# Side-chain replacements in an antibody against a PqqD family protein

A glutamate stands on a helix of the target, a PqqD family protein from Microbacterium, with an aspartate on one side and a run of hydrophobic residues on the other. The binder facing it is an antibody Fv, made of heavy-chain (HC) and light-chain (LC) variable domains, each numbered sequentially. All structures and binding outcomes here are computer predictions, not measurements.

Target: MSIGVAPSVGVEIADDAVYAAALPDGPIIVLRDSAQLIWQEAVGRERDQAIAAIAGLTGEAEGAISGPFHAFVDELVALGLLRED

Starting design: VH: DVQLQESGPSLVKPSQTLSLTCSVTGDSITSNLWSWIRKFPGNRLEYMGYVRPSGGTVYNPSLKSRISITRDTSKNQYYLDLNSVTTEDTATYYCANGVFLYWGQGTLVTVSA VL: DIVLTQSPATLSVTPGNSVSLSCRASQSVEFMLHWYQQKSHESPRLLIKAATQRVSGIPSRFSGSGSGTDFTLSINSVETEDFGMYFCQQGFTESRTFGGGTKLEIK

This is the structural model for those sequences.
Amino acid sequence: MSIGVAPSVGVEIADDAVYAAALPDGPIIVLRDSAQLIWQEAVGRERDQAIAAIAGLTGEAEGAISGPFHAFVDELVALGLLRED
Amino acid sequence: DVQLQESGPSLVKPSQTLSLTCSVTGDSITSNLWSWIRKFPGNRLEYMGYVRPSGGTVYNPSLKSRISITRDTSKNQYYLDLNSVTTEDTATYYCANGVFLYWGQGTLVTVSA
Amino acid sequence: DIVLTQSPATLSVTPGNSVSLSCRASQSVEFMLHWYQQKSHESPRLLIKAATQRVSGIPSRFSGSGSGTDFTLSINSVETEDFGMYFCQQGFTESRTFGGGTKLEIK
Repeated sequence: MSIGVAPSVGVEIADDAVYAAALPDGPIIVLRDSAQLIWQEAVGRERDQAIAAIAGLTGEAEGAISGPFHAFVDELVALGLLRED
Repeated sequence: DVQLQESGPSLVKPSQTLSLTCSVTGDSITSNLWSWIRKFPGNRLEYMGYVRPSGGTVYNPSLKSRISITRDTSKNQYYLDLNSVTTEDTATYYCANGVFLYWGQGTLVTVSA
Repeated sequence: DIVLTQSPATLSVTPGNSVSLSCRASQSVEFMLHWYQQKSHESPRLLIKAATQRVSGIPSRFSGSGSGTDFTLSINSVETEDFGMYFCQQGFTESRTFGGGTKLEIK
């Protein structure tokens, strides 16, 4: 399954953050640092592919990335900001 | 609207497996995370685990190899199995979705000899 | 393992007064902190998600604030239907830990 932005969620990607909001009236969630990286590498990818990409970018072992990655993506799915197909 | 309903036995003997069913109407169990939570006597809540849209599962480390969550997408049901129960597993068990917007009514399970 | 510490354990209040309930995390959970109300013989009810987002249908007298490790649920002008248990819950780690709860009771 591939990770995508949930329906009716607006996203703006800036240099130092991702801004996401459920439209029209949801509050803006600001993702910085590791949260920003996870969002940007996850959208459009399967989880394993995203974890491998993050490992390549950061030099961290996939085993150190996978737990935090999964917990973050799961929470954003639960919050209605991401979805998986 | 989305409704969740727990079902299963109200009494389980020590060392047996506690098995519960959550029946869901009004939404697909592949649409979000679907969870099991329990409330102990004394008002303590414990998150037990959940199943993802993909069918993958995540469990609270405190429950480790004792817990199994499965689902049947054709019945729109998901299940809890908790192995090797003791009296300390006596609790009200809830099913819930997402960031727990919808909860079942809860079912009290007593573990007693 | 993240511990959520809620204080006070019990809060006695006269209806009409305002209160604040505290939830402190042992390490940062960023914005992934949720607040629930549970009245006697009912299932928990989500009030605030993601630290500050009041859920549709929740009265405006409820508000959430904080990020990282320190979070507050505020209830302006407490009403009699507000008495019960209040729990915070983190979604940052797989354990998705609940706090121990604050009991809001009539003074």

At the start, that glutamate, target E75, forms a salt bridge with LC R96 and a hydrogen bond with LC H34. Target D74 has a similar pair of partners in HC R52 and HC Y50. Each trial is made on the best design so far and compared with it.

## Trial 1: HC V99Y + LC H34W + LC A50F

With these three replacements, predicted affinity is much lower. HC V99 originally rests against target A78 and L79, LC H34 hydrogen-bonds to target E75, and LC A50 grazes target L79. The variant has no reliable pose. Every new side chain is larger, so crowding is plausible, but no single replacement can be blamed. The starting design stays.

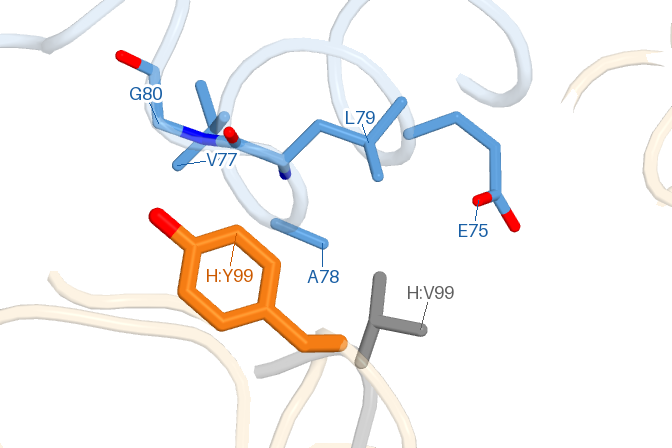
HC V99Y near target A78 and L79, with the old side chain gray, the new one orange and target residues blue. Here and below, any dashes link polar atoms that lie close in one sampled model; the text counts only contacts that most of the models share.

## Trial 2: LC G91E

Predicted affinity is far lower with LC G91E, and it is dropped. The glycine lies just within reach of target A71 and E75, while the glutamate variant cannot be placed with confidence. A likely reason is that it brings bulk and negative charge up against the target's own carboxylate.

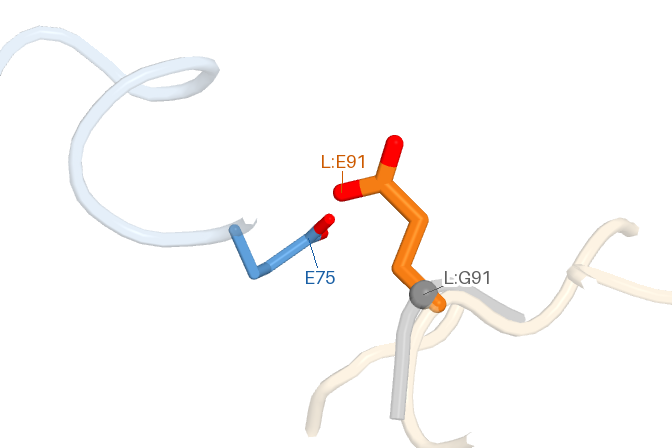
LC G91E beside target E75, with the variant laid onto the earlier design's pose.

## Trial 3: LC F92Q

LC F92Q leaves predicted affinity about the same. Phenylalanine and glutamine both only brush target A71, so the ring seems to contribute little in this pose. A backbone hydrogen bond appears between HC V99 and target A78, without a net benefit. The replacement is not kept.

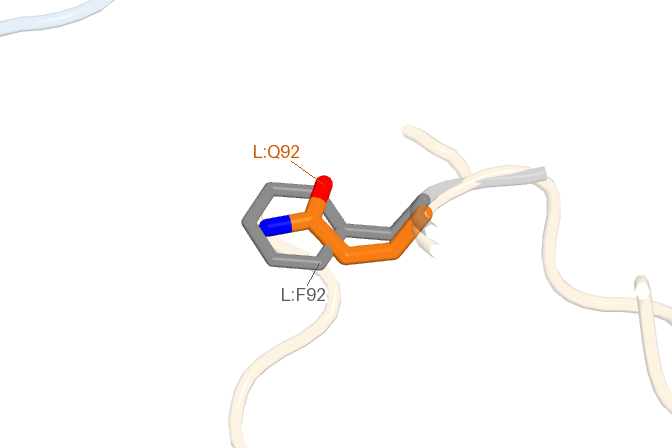
LC F92Q, with no target residue close enough to be drawn.

## Trial 4: LC K49G

Predicted affinity is essentially unchanged by LC K49G. This framework lysine leans on target L79, a contact that glycine gives up, and HC V99 again gains a backbone hydrogen bond to target A78. The lysine's contact may be minor, or the two changes may cancel. The starting design remains the best so far.

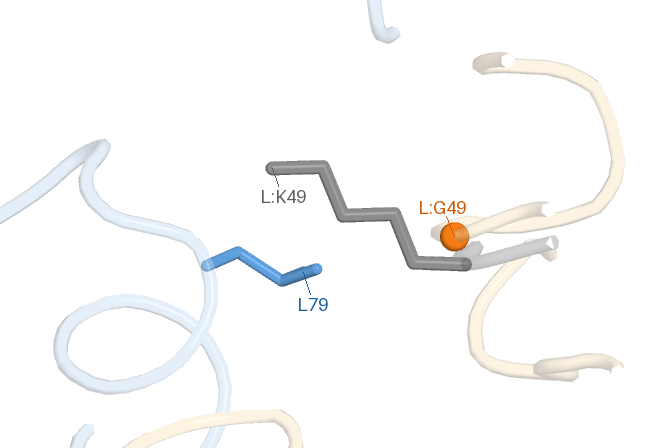
LC K49G next to target L79.

## Trial 5: LC M32K

LC M32K gives much lower predicted affinity and is set aside. Methionine packs against target F72 and E75; with lysine, no dependable pose emerges. A positive charge near a glutamate can look attractive, but this position probably needs a nonpolar side chain to cover target F72, and burying a charge is costly.

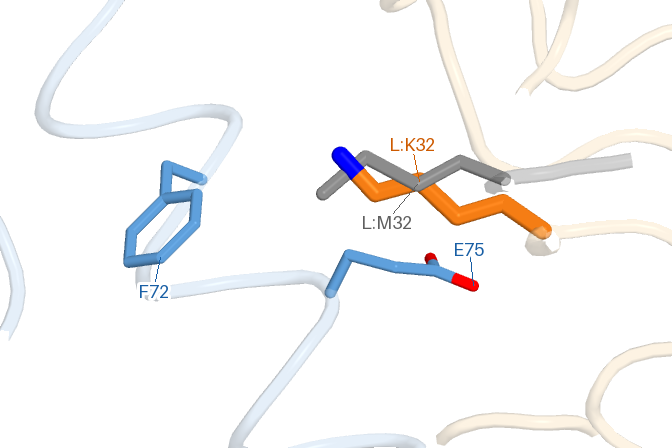
LC M32K with target F72 and E75.

## Trial 6: HC N32T + LC H34N + LC R96M

For this combination, predicted affinity is far lower, and the starting design stands. HC N32 only skims target V77 and A78. LC H34 and LC R96, however, are the polar partners of target E75, and the arginine also hydrogen-bonds to the backbone of target A71. The variant's pose is unresolved. Methionine cannot form a salt bridge and asparagine has a shorter reach than histidine, so poor pairing of the glutamate is a likely cause, though the effects are not separated.

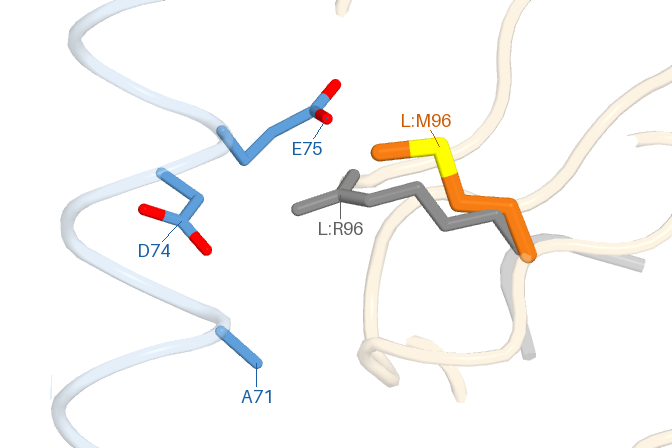
LC R96M with target A71, D74 and E75.

## Trial 7: HC L33Y

Predicted affinity is much higher with HC L33Y, which becomes the best design so far. Leucine packs against target D74 and A78; tyrosine lies against D74 and hydrogen-bonds to it. The pose also shifts. HC V58 reaches target H70 and HC F100 reaches target A78 and L79, while HC V99 and LC K49 lose their packing on L79. The gain could come from the broad ring, its hydroxyl or the new seating.

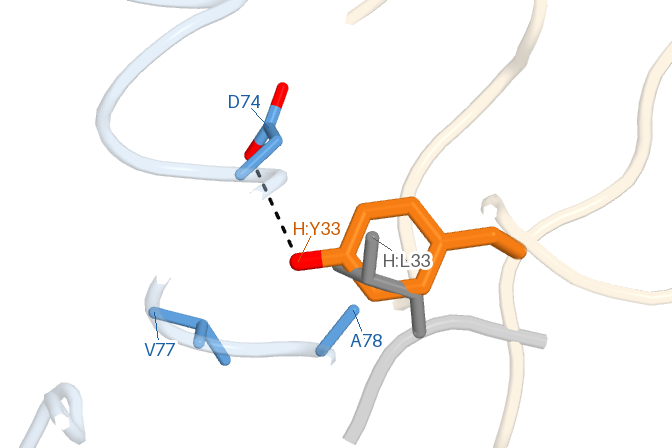
HC L33Y with target D74, V77 and A78.

## Trial 8: HC Y33V + HC Y50F

Together these replacements give far lower predicted affinity, so both tyrosines stay. Each packs on target D74 and hydrogen-bonds to it, and without them the complex has no trustworthy pose. Neither new side chain can donate a hydrogen bond, and valine is also much smaller. Lost polar pairing, lost packing or both could be responsible.

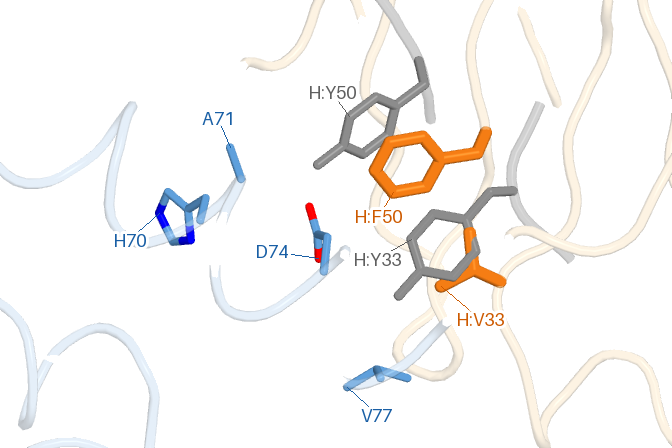
HC Y33V + HC Y50F with target H70, A71, D74 and V77.

## Trial 9: HC Y33L + LC E94S

Predicted affinity holds roughly level with this pair, and it is not adopted. Leucine loses the hydrogen bond to target D74 but packs against D74, V77 and A78. LC E94 rests on target G67 and P68, whereas serine only grazes target A71. Elsewhere, HC N32 gains target V77, HC P53 and S54 gain target M1, and the contacts of HC V58 and F100 disappear. These exchanges may offset one another, so neither replacement is shown to be neutral alone.

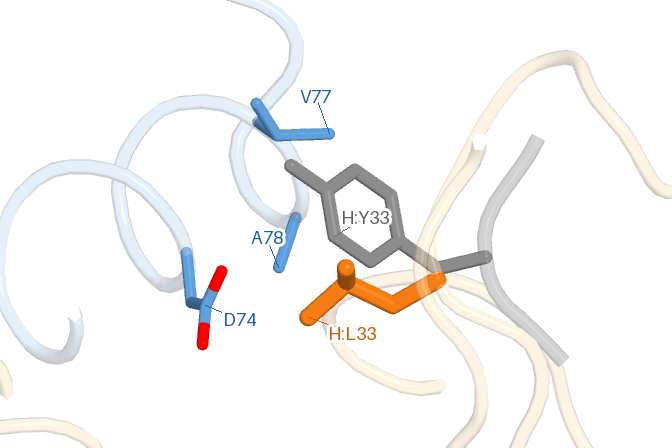
HC Y33L with target D74, V77 and A78, the old binder laid onto the new pose.

## Trial 10: HC R52T + LC E30P + LC G91A

This trio has much lower predicted affinity and is discarded. HC R52 forms a salt bridge with target D74, which threonine can hardly reach. Proline loosens the packing of LC E30 against target L31 and A35, while LC A91 adds packing on target E75. Losing the salt bridge is a plausible cause, even though that also removes a like charge near target R47, but the proline may share the cost.

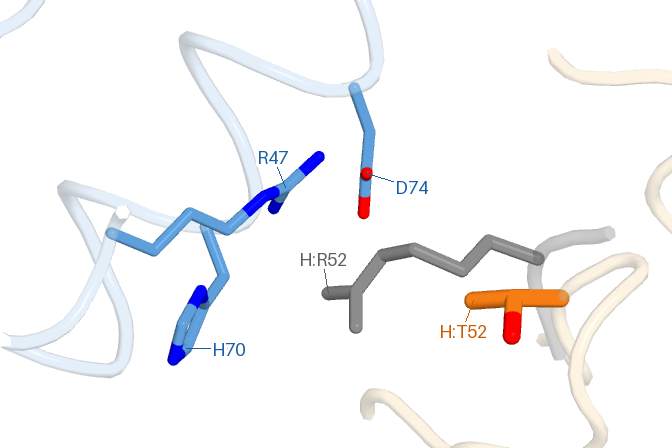
HC R52T with target R47, H70 and D74.

## Trial 11: HC W34F + LC M32L

Predicted affinity is higher with these two replacements, and both are carried forward. Neither aromatic residue at HC 34 makes a lasting target contact. LC L32 covers target F72, E75 and L76, just as methionine does in the current pose. HC Y33 gains packing on target V77 and A78, while HC V58 leaves target H70. The less flexible leucine may suit its nonpolar patch, or HC F34 may reposition the neighboring tyrosine; the contacts do not settle which.

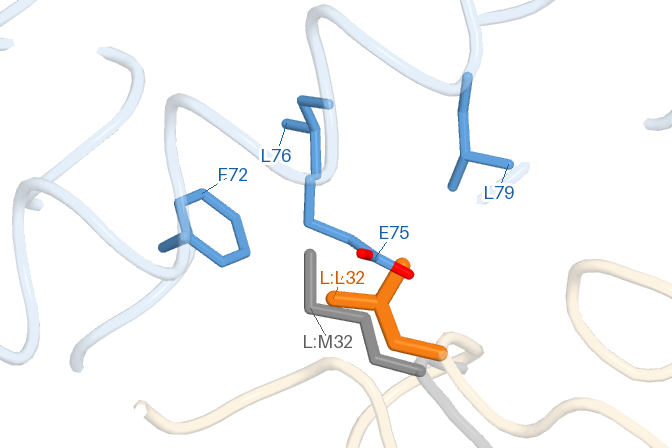
LC M32L with target F72, E75, L76 and L79.

## Trial 12: HC Y33L

Made alone, HC Y33L yields lower predicted affinity, so tyrosine stays. The tyrosine hydrogen-bonds to target D74 and spans D74, V77 and A78, while leucine keeps only the packing on D74. New contacts from HC R52 to target H70 and from LC E94 to target P68 do not compensate. Leucine reaches V77 and A78 in trial 9, which suggests that its fit depends on the rest of the design.

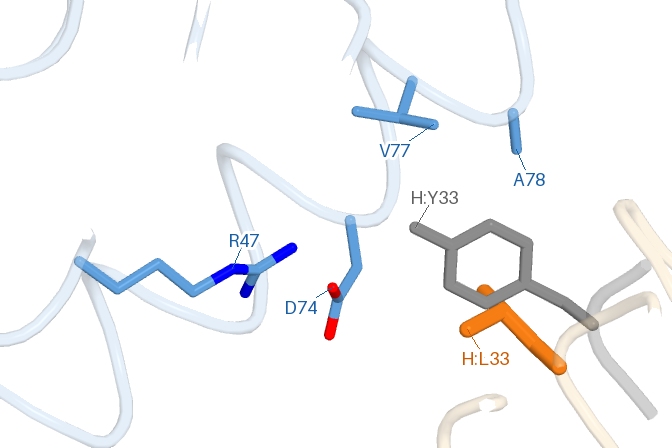
HC Y33L with target R47, D74, V77 and A78.

## Trial 13: HC Y50F + LC F92Y

Predicted affinity is far lower for this pair, and neither is retained. HC F50 still packs on target D74 but lacks the hydroxyl that bonds to it. LC F92, which by now lies against target A35 and F72, trades that packing for a hydrogen bond to target S34 when it becomes tyrosine. Either loss could matter, and the new hydrogen bond is evidently not enough in exchange.

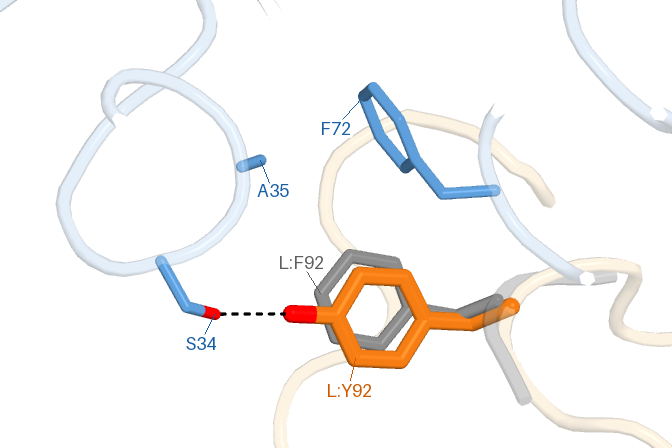
LC F92Y with target S34, A35 and F72.

## Trial 14: HC Y33F + HC F100L + LC G91A

These replacements give higher predicted affinity and define the new best design so far. HC F33 keeps the packing on target D74, V77 and A78 without the hydrogen bond, so the hydroxyl appears dispensable here. HC 100 has no stable target contact either before or after the replacement. LC A91 turns glycine's glancing touch into packing on target E75, perhaps filling a small gap. The credit cannot be divided, and the same alanine does not rescue trial 10.

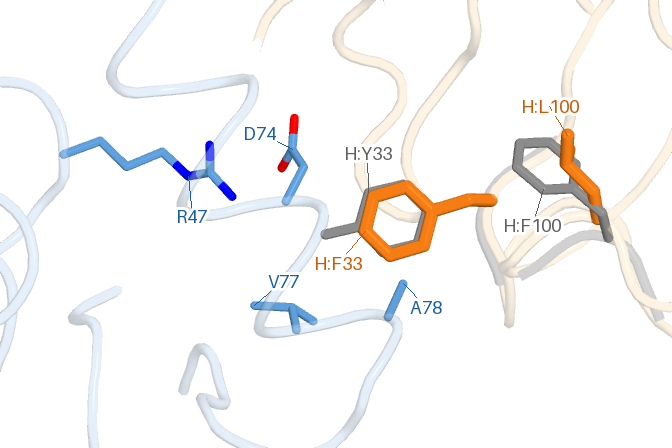
HC Y33F + HC F100L with target R47, D74, V77 and A78.

## Trial 15: HC Y50R + HC R52Q + LC F31Y

Much lower predicted affinity follows these replacements, which are not kept. Beforehand, HC Y50 and R52 supply the hydrogen bond and salt bridge to target D74, and LC F31 sits among target I29, L31, L79 and L81. Afterward, no pose is convincing. The relocated arginine may be badly placed for the aspartate, and the added hydroxyl may be unwelcome among nonpolar side chains.

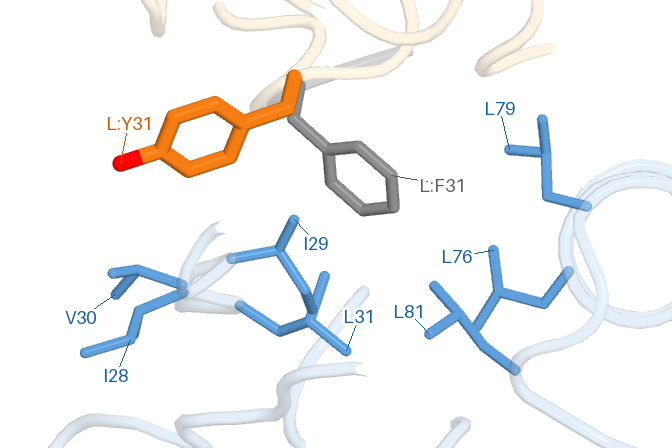
LC F31Y near target I29, L31, L79 and L81, with the variant laid onto the earlier design's pose.

## Trial 16: HC F33H

With HC F33H, predicted affinity is lower, and phenylalanine stays. Histidine still touches target D74 but loses V77 and A78, and HC R52 stops packing on target R47. The smaller, more polar ring seems less able to cover this nonpolar stretch of helix.

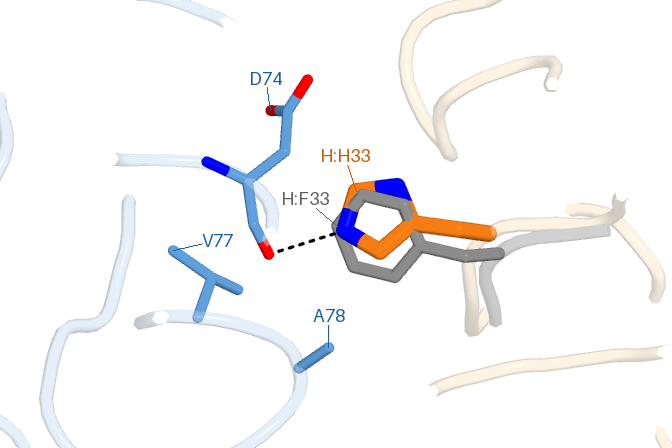
HC F33H with target D74, V77 and A78.

## Trial 17: LC F31L

LC F31L leads to far lower predicted affinity and is dropped. Phenylalanine contacts target I29, L31, L79 and L81, linking a strand to the end of the helix. Leucine reaches only I29, and neighboring LC L32 loses target L76. Both side chains are hydrophobic, so size and shape probably make the difference.

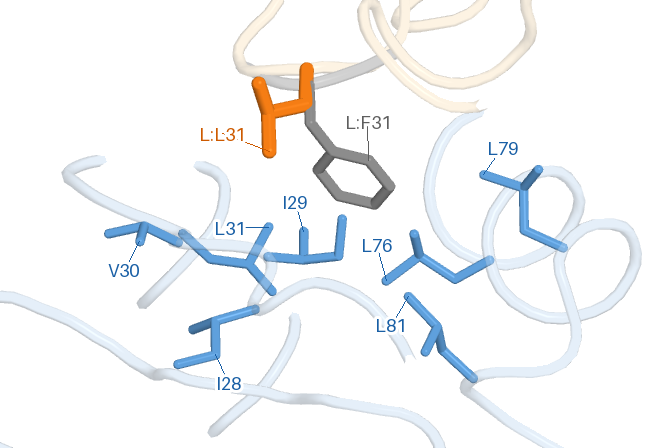
LC F31L with target I29, L31, L76, L79 and L81.

## The resulting design

The best design overall comes from trial 14. It differs from the start by HC L33F + HC W34F + HC F100L + LC M32L + LC G91A, with much higher predicted affinity and a confidently modelled interface.

Final design: VH: DVQLQESGPSLVKPSQTLSLTCSVTGDSITSNFFSWIRKFPGNRLEYMGYVRPSGGTVYNPSLKSRISITRDTSKNQYYLDLNSVTTEDTATYYCANGVLLYWGQGTLVTVSA VL: DIVLTQSPATLSVTPGNSVSLSCRASQSVEFLLHWYQQKSHESPRLLIKAATQRVSGIPSRFSGSGSGTDFTLSINSVETEDFGMYFCQQAFTESRTFGGGTKLEIK

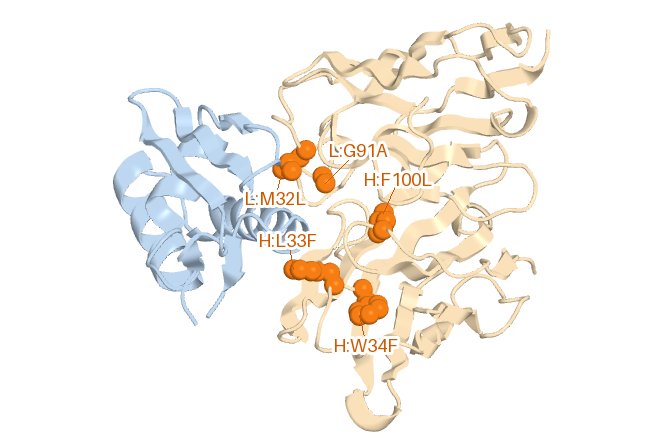
The whole final complex, with the target pale blue, the binder pale orange and side chains that differ from the start shown as orange spheres.

## What this target wants from a binder

The predictions favor giving each of the helix's adjacent acids a positive partner and a hydrogen-bond donor: HC R52 and Y50 for target D74, and LC R96 and H34 for target E75. Every trial that replaces one of these has much lower predicted affinity, although each also changes something else.

Around that polar center, the predictions favor well-fitted hydrophobic side chains. HC 33 does best with phenylalanine or tyrosine across target D74, V77 and A78. LC 31 prefers phenylalanine for the patch at target I29, L31, L79 and L81, and LC 32 suits leucine or methionine over target F72 and L76. LC 91, beside target E75, appears to need a small, uncharged residue such as alanine. HC V99 and LC F92 complete the packing, on target A78 and L79 and on target A35 and F72 respectively.

The predictions argue against lysine at LC 32, glutamate at LC 91, leucine at LC 31, histidine at HC 33, and enlarging HC 99, LC 34 and LC 50 all at once.